# Editing a minibinder against a cyanobacterial L,D-transpeptidase

The target is an L,D-transpeptidase from Cyanobacteriota, a member of an enzyme family known for cross-linking bacterial cell walls.

Target sequence: MDAPSPLKRCLMVLCFGAAGLLAAGAWQDQVSDRWRFEEPFARTRLVRLATVITQAPDTLMTANTRVVISLSRRRLILYQNDEVQGEFSVAIGQDDWETPAGEFVVRDMRTDPVWQHPITKEAIGPGPSNPLGSRWIGFLVEGQYHIGIHGTNQETLIGEAVSHGCVRMLEADINTLYSHVKVGTPIKVVP

Starting 64-residue minibinder: QPGYDNLTPEEQKKYDKEYKKVMKPAMKRSRKLAREYRRQAKGMSPAEREALSEEIANRPPQNQ

Backbone model:
């Protein structure tokens, strides 16, 4: 799992509350171990299972990947095995709404995301009117606000500093990026 | 926020106020990094700034 279930138990110190809840609750159902495995035998040497939980599994495409976003260049660079695998133009946050620089990890990934209006909570499904495009890769959560990398229904703005914090990519480009990252992939945002 | 242009002006104003309050710690750290970058890049040519950006991108992660 990383897929123990959702760490959506939030409080801003959510990890503390969730950790206490997990430790007290047997609901490590969340441990969610079906682990997802043809259950009849689910308990084969659980010691190995515990060791595996500390890392998400890699595929060939996600192995040893990391992402760098250069705000000054308005570029996203995908590295694999410390070599450039791809480099893409991005739209970034505008003045007063800068995309935060720092070191992050992929926290959340969605295909064909639903966009929820931040005030009315109404939802828009996938489609031409959805501002997220076809993919979402989240890397920062503060309270109710999420910053991430997503596609766009306005590709003419790519390369500009026009967003309110998120990083936008052409649809073809985010589809490529999405297949090379996983929850836990490092993301570094540099000035 | 994705879809900011889909908000009414009143919704935008409410969003902006709450966003700036909630995001203040992350933005403080980010702006400190930007100031350090500008200080280090002062007087550099465009080629030197690009080299600095590549060097920063390749630094080992800070343990936090």
């Amino acid at each position: 799992m990383d897929a123990p279930s959702p760490l959506k138990r939030c409080l801003m110190v959510l990890c503390f509350g969730a950790a206490g809840l997990l430790a007290a609750g047997a609901w490590q159902d969340q441990v969610s171990d079906r682990w997802r495995f043809e259950e009849p035998f689910a308990r084969t040497r659980l010691v190995r299972l515990a060791t595996v939980i500390t890392q998400a599994p890699d595929t060939l495409m996600t192995a040893n990947t990391r992402v760098v976003i250069s705000l000054s260049r308005r570029r996203l660079i995908l590295y694999q095995n410390d070599e450039v695998q791809g480099e893409f133009s991005v739209a970034i946050g505008q003045d007063d709404w800068e995309t935060p620089a720092g070191e992050f990890v992929v926290r959340d990934m969605r295909t064909d995301p639903v966009w929820q209006h931040p005030i009315t909570k109404e939802a828009i499904g996938p489609g031409p009117s959805n501002p997220l495009g076809s993919r979402w890769i989240g890397f920062l959560v503060e309270g109710q606000y999420h910053i991430g990398i997503h596609g766009t229904n306005q590709e003419t703005l790519i390369g500009e500093a026009v967003s309110h914090g998120c990083v936008r990519m052409l649809e073809a480009d985010i589809n490529t990026l999405y297949s090379h990252v996983k929850v836990g992939t490092p993301i570094k945002v540099v000035p | 926020q994705p879809g900011y242009d889909n908000l009414t002006p009143e919704e935008q104003k409410k969003y902006d106020k709450e966003y700036k309050k909630v995001m203040k710690p992350a933005m403080k750290r980010s702006r400190k990094l930007a100031r350090e970058y500008r200080r280090q890049a002062k007087g550099m040519s465009p080629a030197e700034r690009e080299a600095l950006s590549e060097e920063i991108a390749n630094r080992p992660p800070q343990n936090q």

The site spanned several target loops and strands. The binder's N-terminal loop lay near target H150, H164 and C166. Its first helix ran past target H117, Y145 and the loop from D96 to A101, and its second met the strand carrying target K188 and V190. All structures were computer models, and each effect on binding was predicted from them rather than measured.

## 1. S30→A

Binder S30, in the first helix, rested against target P100 and A101 and hydrogen-bonded to the A101 backbone. With alanine, the design probably ranked worse than the start, and the edit was dropped. A30 touched only P100, so the missing hydroxyl bond was the likely cost.

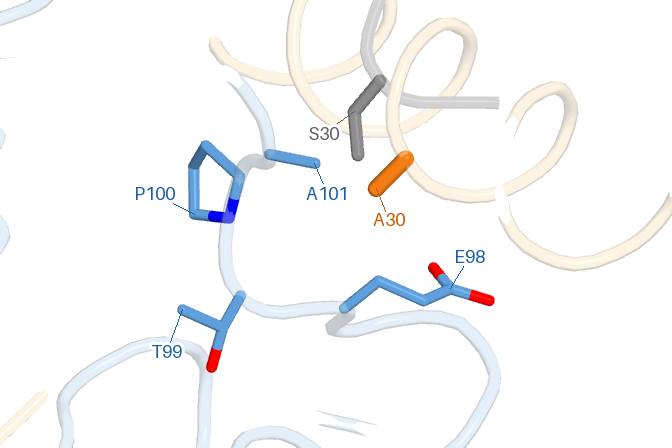
S30→A beside target E98 to A101, with the old side chain gray, the new one orange and target residues blue. Here and below, any dashes link polar atoms that lie close in one sampled model; the text counts only contacts that most of the models share.

## 2. Q1→R and E11→K

Binder Q1, at the N-terminus, touched target P118 and shared a backbone hydrogen bond with H164. Binder E11, in the first helix, hydrogen-bonded to target H117 and touched I119. Together the edits were predicted to be harmless, but neither was kept. The binder shifted, with R1 grazing target N153 and Q154 and K11 finding no lasting partner. New packing against target I119 and I147 may have offset the losses.

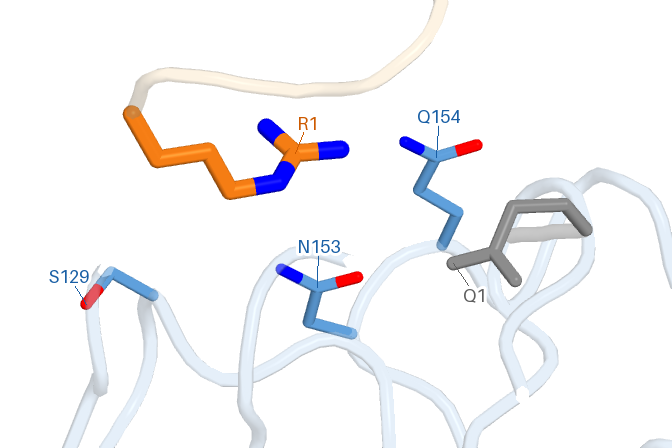
Q1→R near target S129, N153 and Q154, with the old binder superimposed on the new pose.

## 3. S30→I

Isoleucine replaced the binder serine that bonded to the backbone of target A101. The modelled interface deteriorated sharply, and serine stayed. The binder could not be placed reliably, but a branched, nonpolar side chain plausibly crowded the loop while offering it no hydrogen bond.

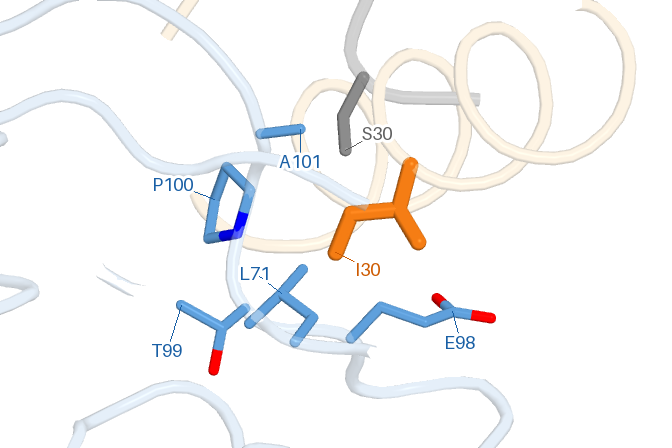
S30→I overlaid on the earlier pose, beside target L71 and E98 to A101.

## 4. S30→L

Leucine, which branches farther from the backbone, took the place of binder S30 against target P100 and A101. This design ranked far worse than the start and was discarded. No dependable arrangement emerged, suggesting that moving the branch did not relieve the crowding.

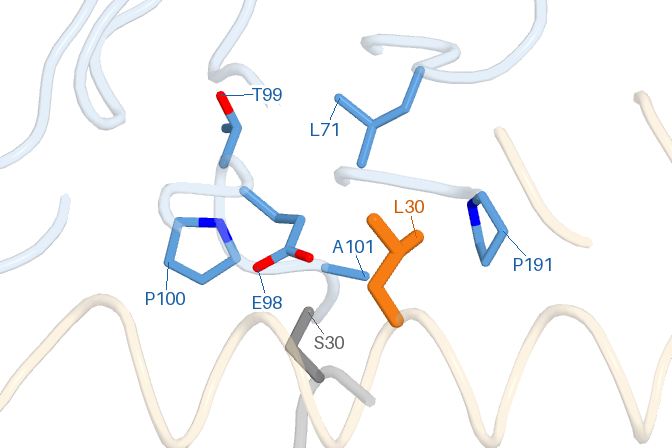
S30→L overlaid on the earlier pose, near target L71, P100, A101 and P191.

## 5. A57→R

Binder A57, in the second helix, touched target V68. Arginine left the ranking essentially unchanged and was not kept. R57 retained that contact and made a backbone hydrogen bond to target R66, while binder N58 lost its own bond to R66. This trade, with the like charge of target R73 nearby, may have left no net benefit.

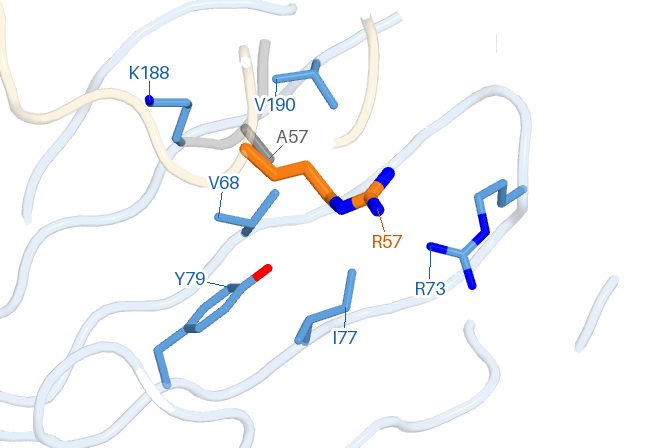
A57→R among target V68, R73, K188 and V190.

## 6. S30→V

Valine, a smaller branched residue, replaced binder S30 and its hydroxyl bond to target A101. The edit was predicted to be very harmful and was set aside. The binder's placement was again uncertain, and even this modest bulk seemed too much for the space.

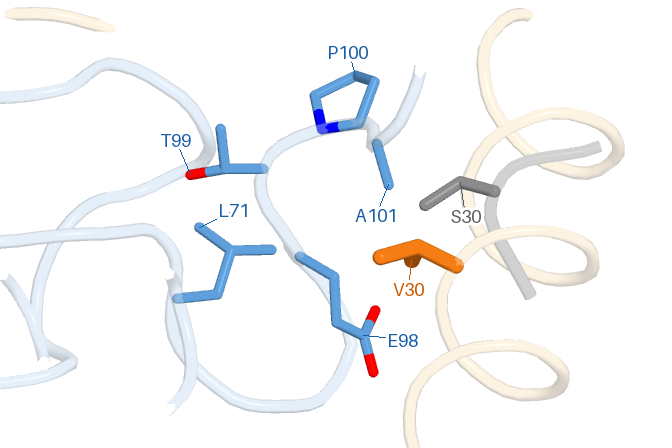
S30→V beside target L71 and E98 to A101.

## 7. R31→Q

Binder R31, in the first helix, formed a salt bridge with target E98. The glutamine design ranked about level with the start, so arginine remained. Q31 only brushed E98, while binder M23 gained contact with target I147. The bridge apparently contributed little, as is common for charge pairs exposed to water.

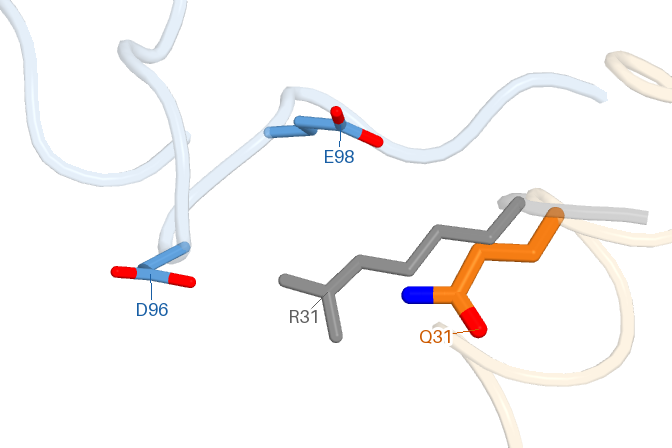
R31→Q near target D96 and E98.

## 8. S30→M and R59→E

Binder S30 bonded to target A101, and binder R59, in the C-terminal loop, used its backbone to bond to target K188. With both edited, the modelled interface deteriorated greatly, and the start remained the best design so far. There was no trustworthy pose to inspect. The earlier edits at position 30 made methionine the suspect, although the charge reversal at 59 could have contributed.

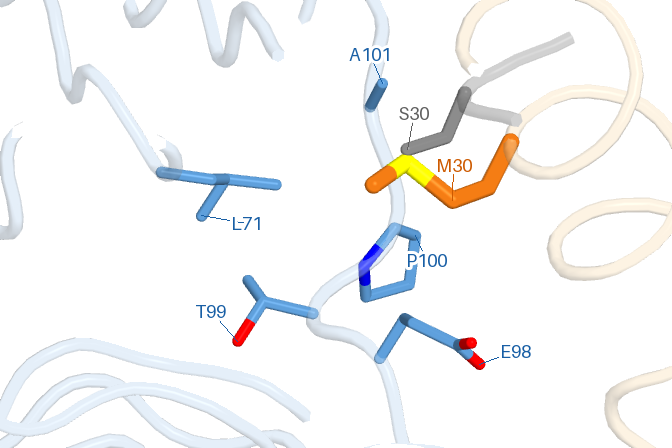
S30→M beside target L71 and E98 to A101.

## 9. A26→R and P61→T

Binder A26, in the first helix, scarcely reached target E142, and binder P61, in the C-terminal loop, only skimmed target E103. The design ranked better, and both edits were carried forward.

R26 lay against target P100 and L140 and formed a salt bridge with E142, while T61 touched and hydrogen-bonded to target E103. Arginine can suit such a mixed patch because its stem covers nonpolar surface and its tip pairs with an acid. Either edit, or both, could have supplied the gain.

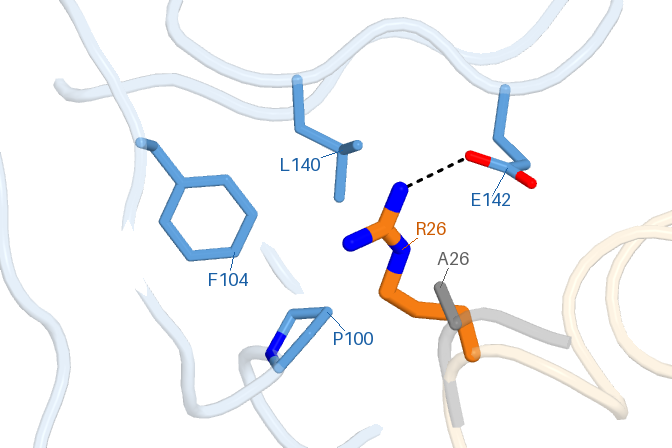
A26→R among target P100, F104, L140 and E142.

## 10. A57→I

In the best design so far, binder A57 touched target V68 and made a backbone hydrogen bond to K188. Isoleucine was predicted to boost binding and was kept. I57 exchanged those contacts for packing against target G102, K188 and V190, and contacts along the first helix also rearranged. Since arginine had brought no gain here in the starting design, compact nonpolar bulk probably mattered more than size alone.

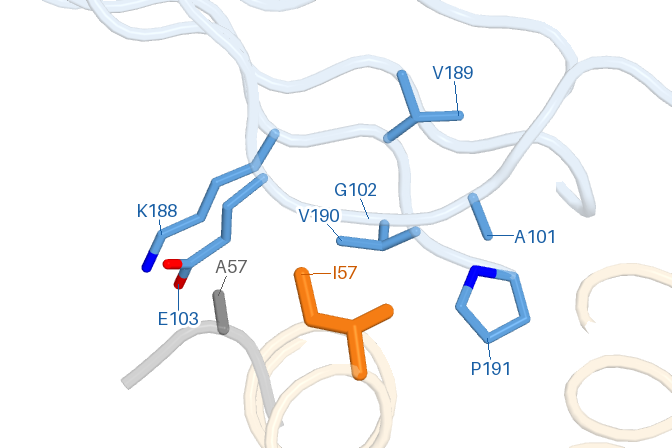
A57→I near target G102, K188 and V190, with the old binder superimposed on the new pose.

## 11. D16→V

Binder D16, in the first helix, leaned on target W97. The modelled interface held steady with valine, which was not adopted. V16 also touched W97, suggesting that this contact did not depend on the negative charge.

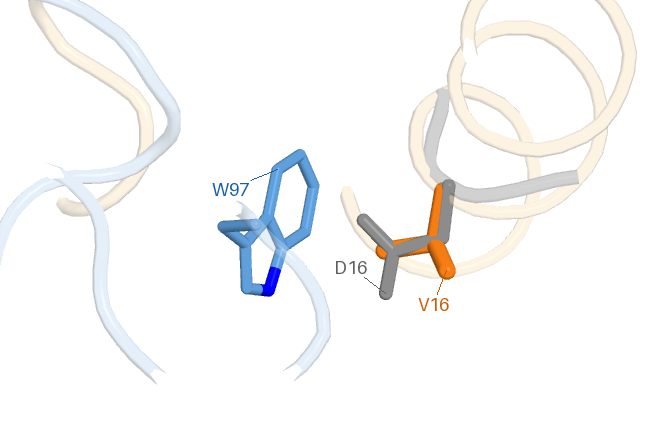
D16→V beside target W97.

## 12. S53→R

Binder S53, in the second helix, sat against target V190. Arginine was predicted to diminish binding, so serine was retained. R53 hydrogen-bonded to target S72 but also pressed against target R73. Repulsion between the positive charges probably outweighed the new bond, though contacts with target W97 were lost too.

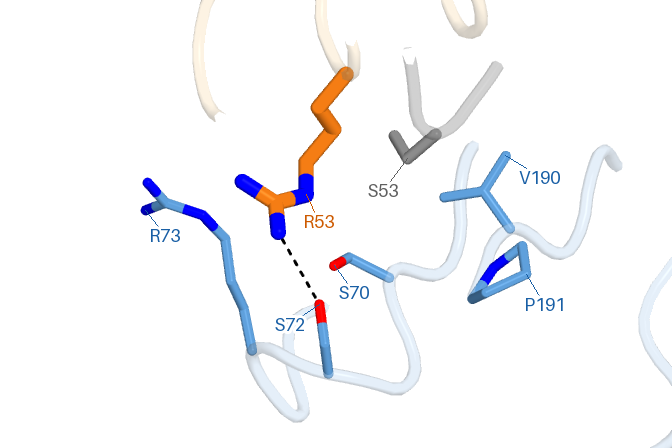
S53→R near target S72, R73 and V190.

## 13. R31→K

Binder R31 by now formed salt bridges with target D96 and E98. Lysine made no appreciable difference to the ranking and was not kept. K31 bridged to D96 and still touched E98. As with glutamine, the exact charge pairing seemed unimportant.

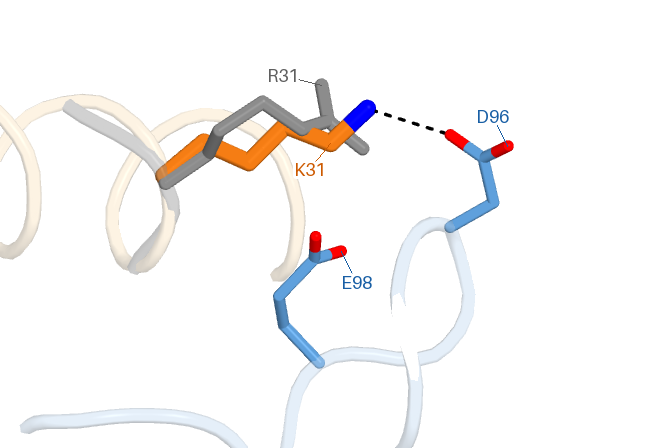
R31→K near target D96 and E98.

## 14. L7→F

Binder L7, in the N-terminal loop, nestled against target H117 and P118. Phenylalanine was predicted to be harmless, and leucine stayed. The ring reached target W115 as well, but binder P2 lost contact with target C166 and binder Y4 with target W97, perhaps cancelling the benefit.

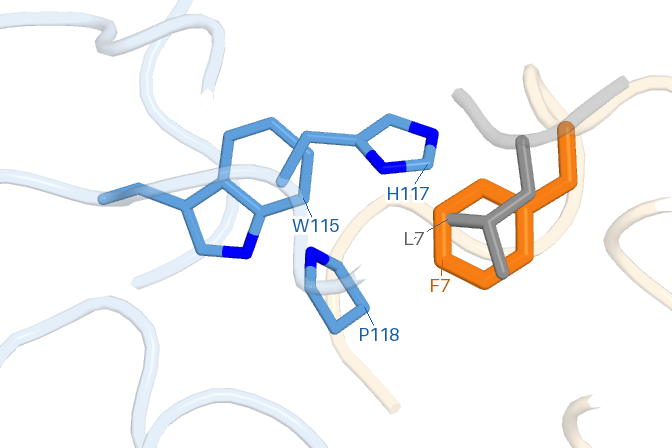
L7→F beside target W115, H117 and P118.

## 15. P2→E

Binder P2, in the same loop, touched target L132, H150 and C166, and its backbone bonded to W115. The design ranked alongside the best design so far without replacing it. E2 preserved those contacts and added a salt bridge to target R168. Binder Q1, however, let go of target P118 and H164, which may have evened the balance.

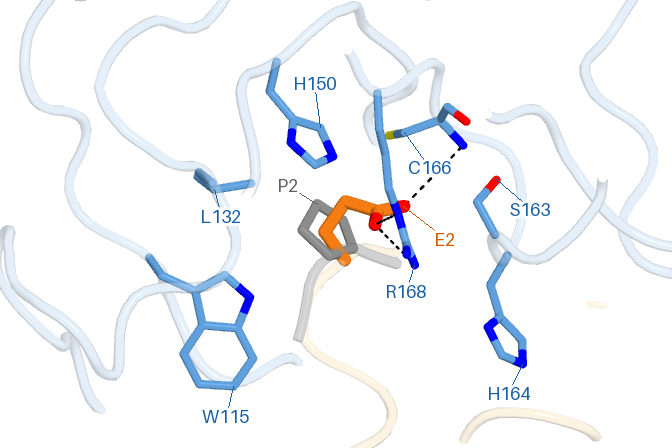
P2→E among target W115, L132, H150, C166 and R168.

## 16. Y37→R

Binder Y37, late in the first helix, lay against the target's last residue, P191. The arginine design ranked far worse and was dropped. R37 still touched P191 and bonded to its backbone, while some packing against target E142 and I147 disappeared elsewhere. Aromatic rings stack well on proline, so losing the ring may have mattered, but the contacts did not fully explain so large a drop.

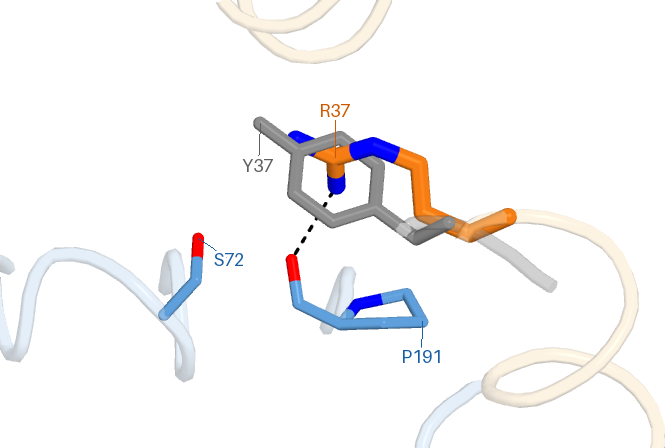
Y37→R near target S72 and P191.

## 17. E11→R

Binder E11 hydrogen-bonded to target H117 and touched I119. Reversing its charge was predicted to be neutral, and the edit was not carried forward. R11 lay against I119 and bonded to its backbone, while binder Q1 and P2 lost contacts. Together with the earlier lysine design, this suggested a region able to trade contacts at little cost.

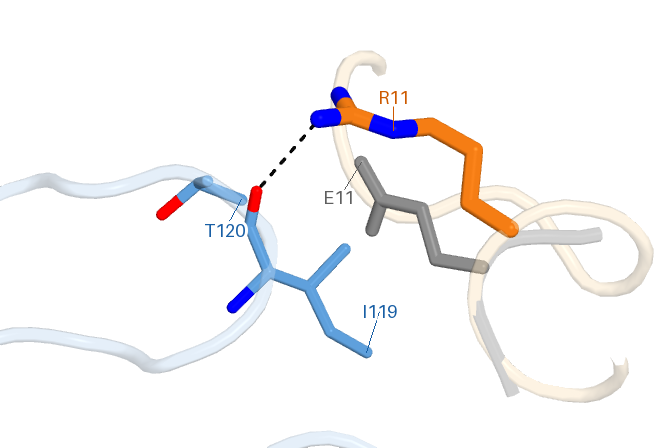
E11→R near target I119 and T120, with the old binder superimposed on the new pose.

## 18. D16→G

Glycine removed the side chain with which binder D16 touched target W97. The modelled interface improved, and the edit was kept. G16 hardly met W97, but binder K20 gained contact with target D96 and binder M27 with target E98.

Valine had also removed the charge and produced those contacts without a gain, so neither explained the result. Extra room beside W97 may have helped, despite glycine's tendency to destabilize helices.

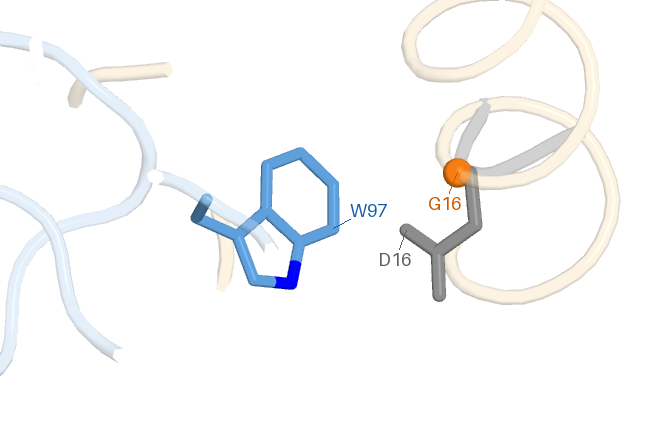
D16→G beside target W97.

## What the target wants from a binder

Design 18 was the best overall. It carried D16→G, A26→R, A57→I and P61→T and ranked far better than the start.

Final sequence: QPGYDNLTPEEQKKYGKEYKKVMKPRMKRSRKLAREYRRQAKGMSPAEREALSEEIINRPTQNQ

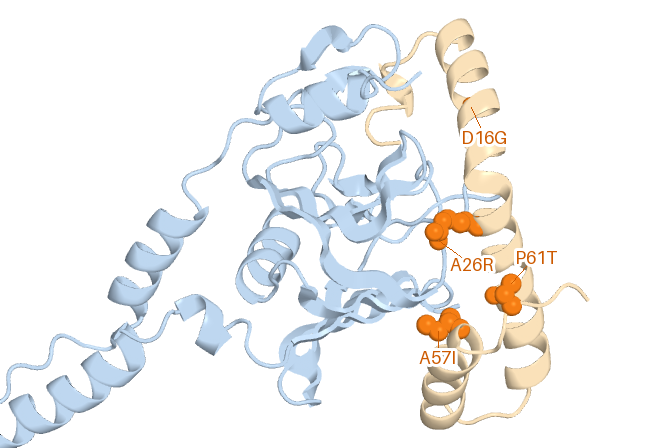
The final complex, with the target pale blue, the binder pale orange and side chains that differ from the start as orange spheres.

The predictions favor keeping a small hydrogen-bonding serine at binder position 30, against the backbone of target T99 and A101, and a tyrosine at 37, against target P191. They favor a branched nonpolar residue at 57, beside target K188 and V190, and glycine at 16, beside target W97. Arginine at 26 and threonine at 61, facing target E142 and E103, are supported only as a pair. Binder Y15 and Y19 covered target W97 and Y145 in the final model, but their importance was untested.

Binder positions 1, 2, 7, 11 and 31 tolerated the edits tried, and added contacts there brought no predicted gain. The predictions argue against bulky nonpolar residues at 30, against exchanging the ring at 37 for arginine, and against arginine at 53, next to target R73.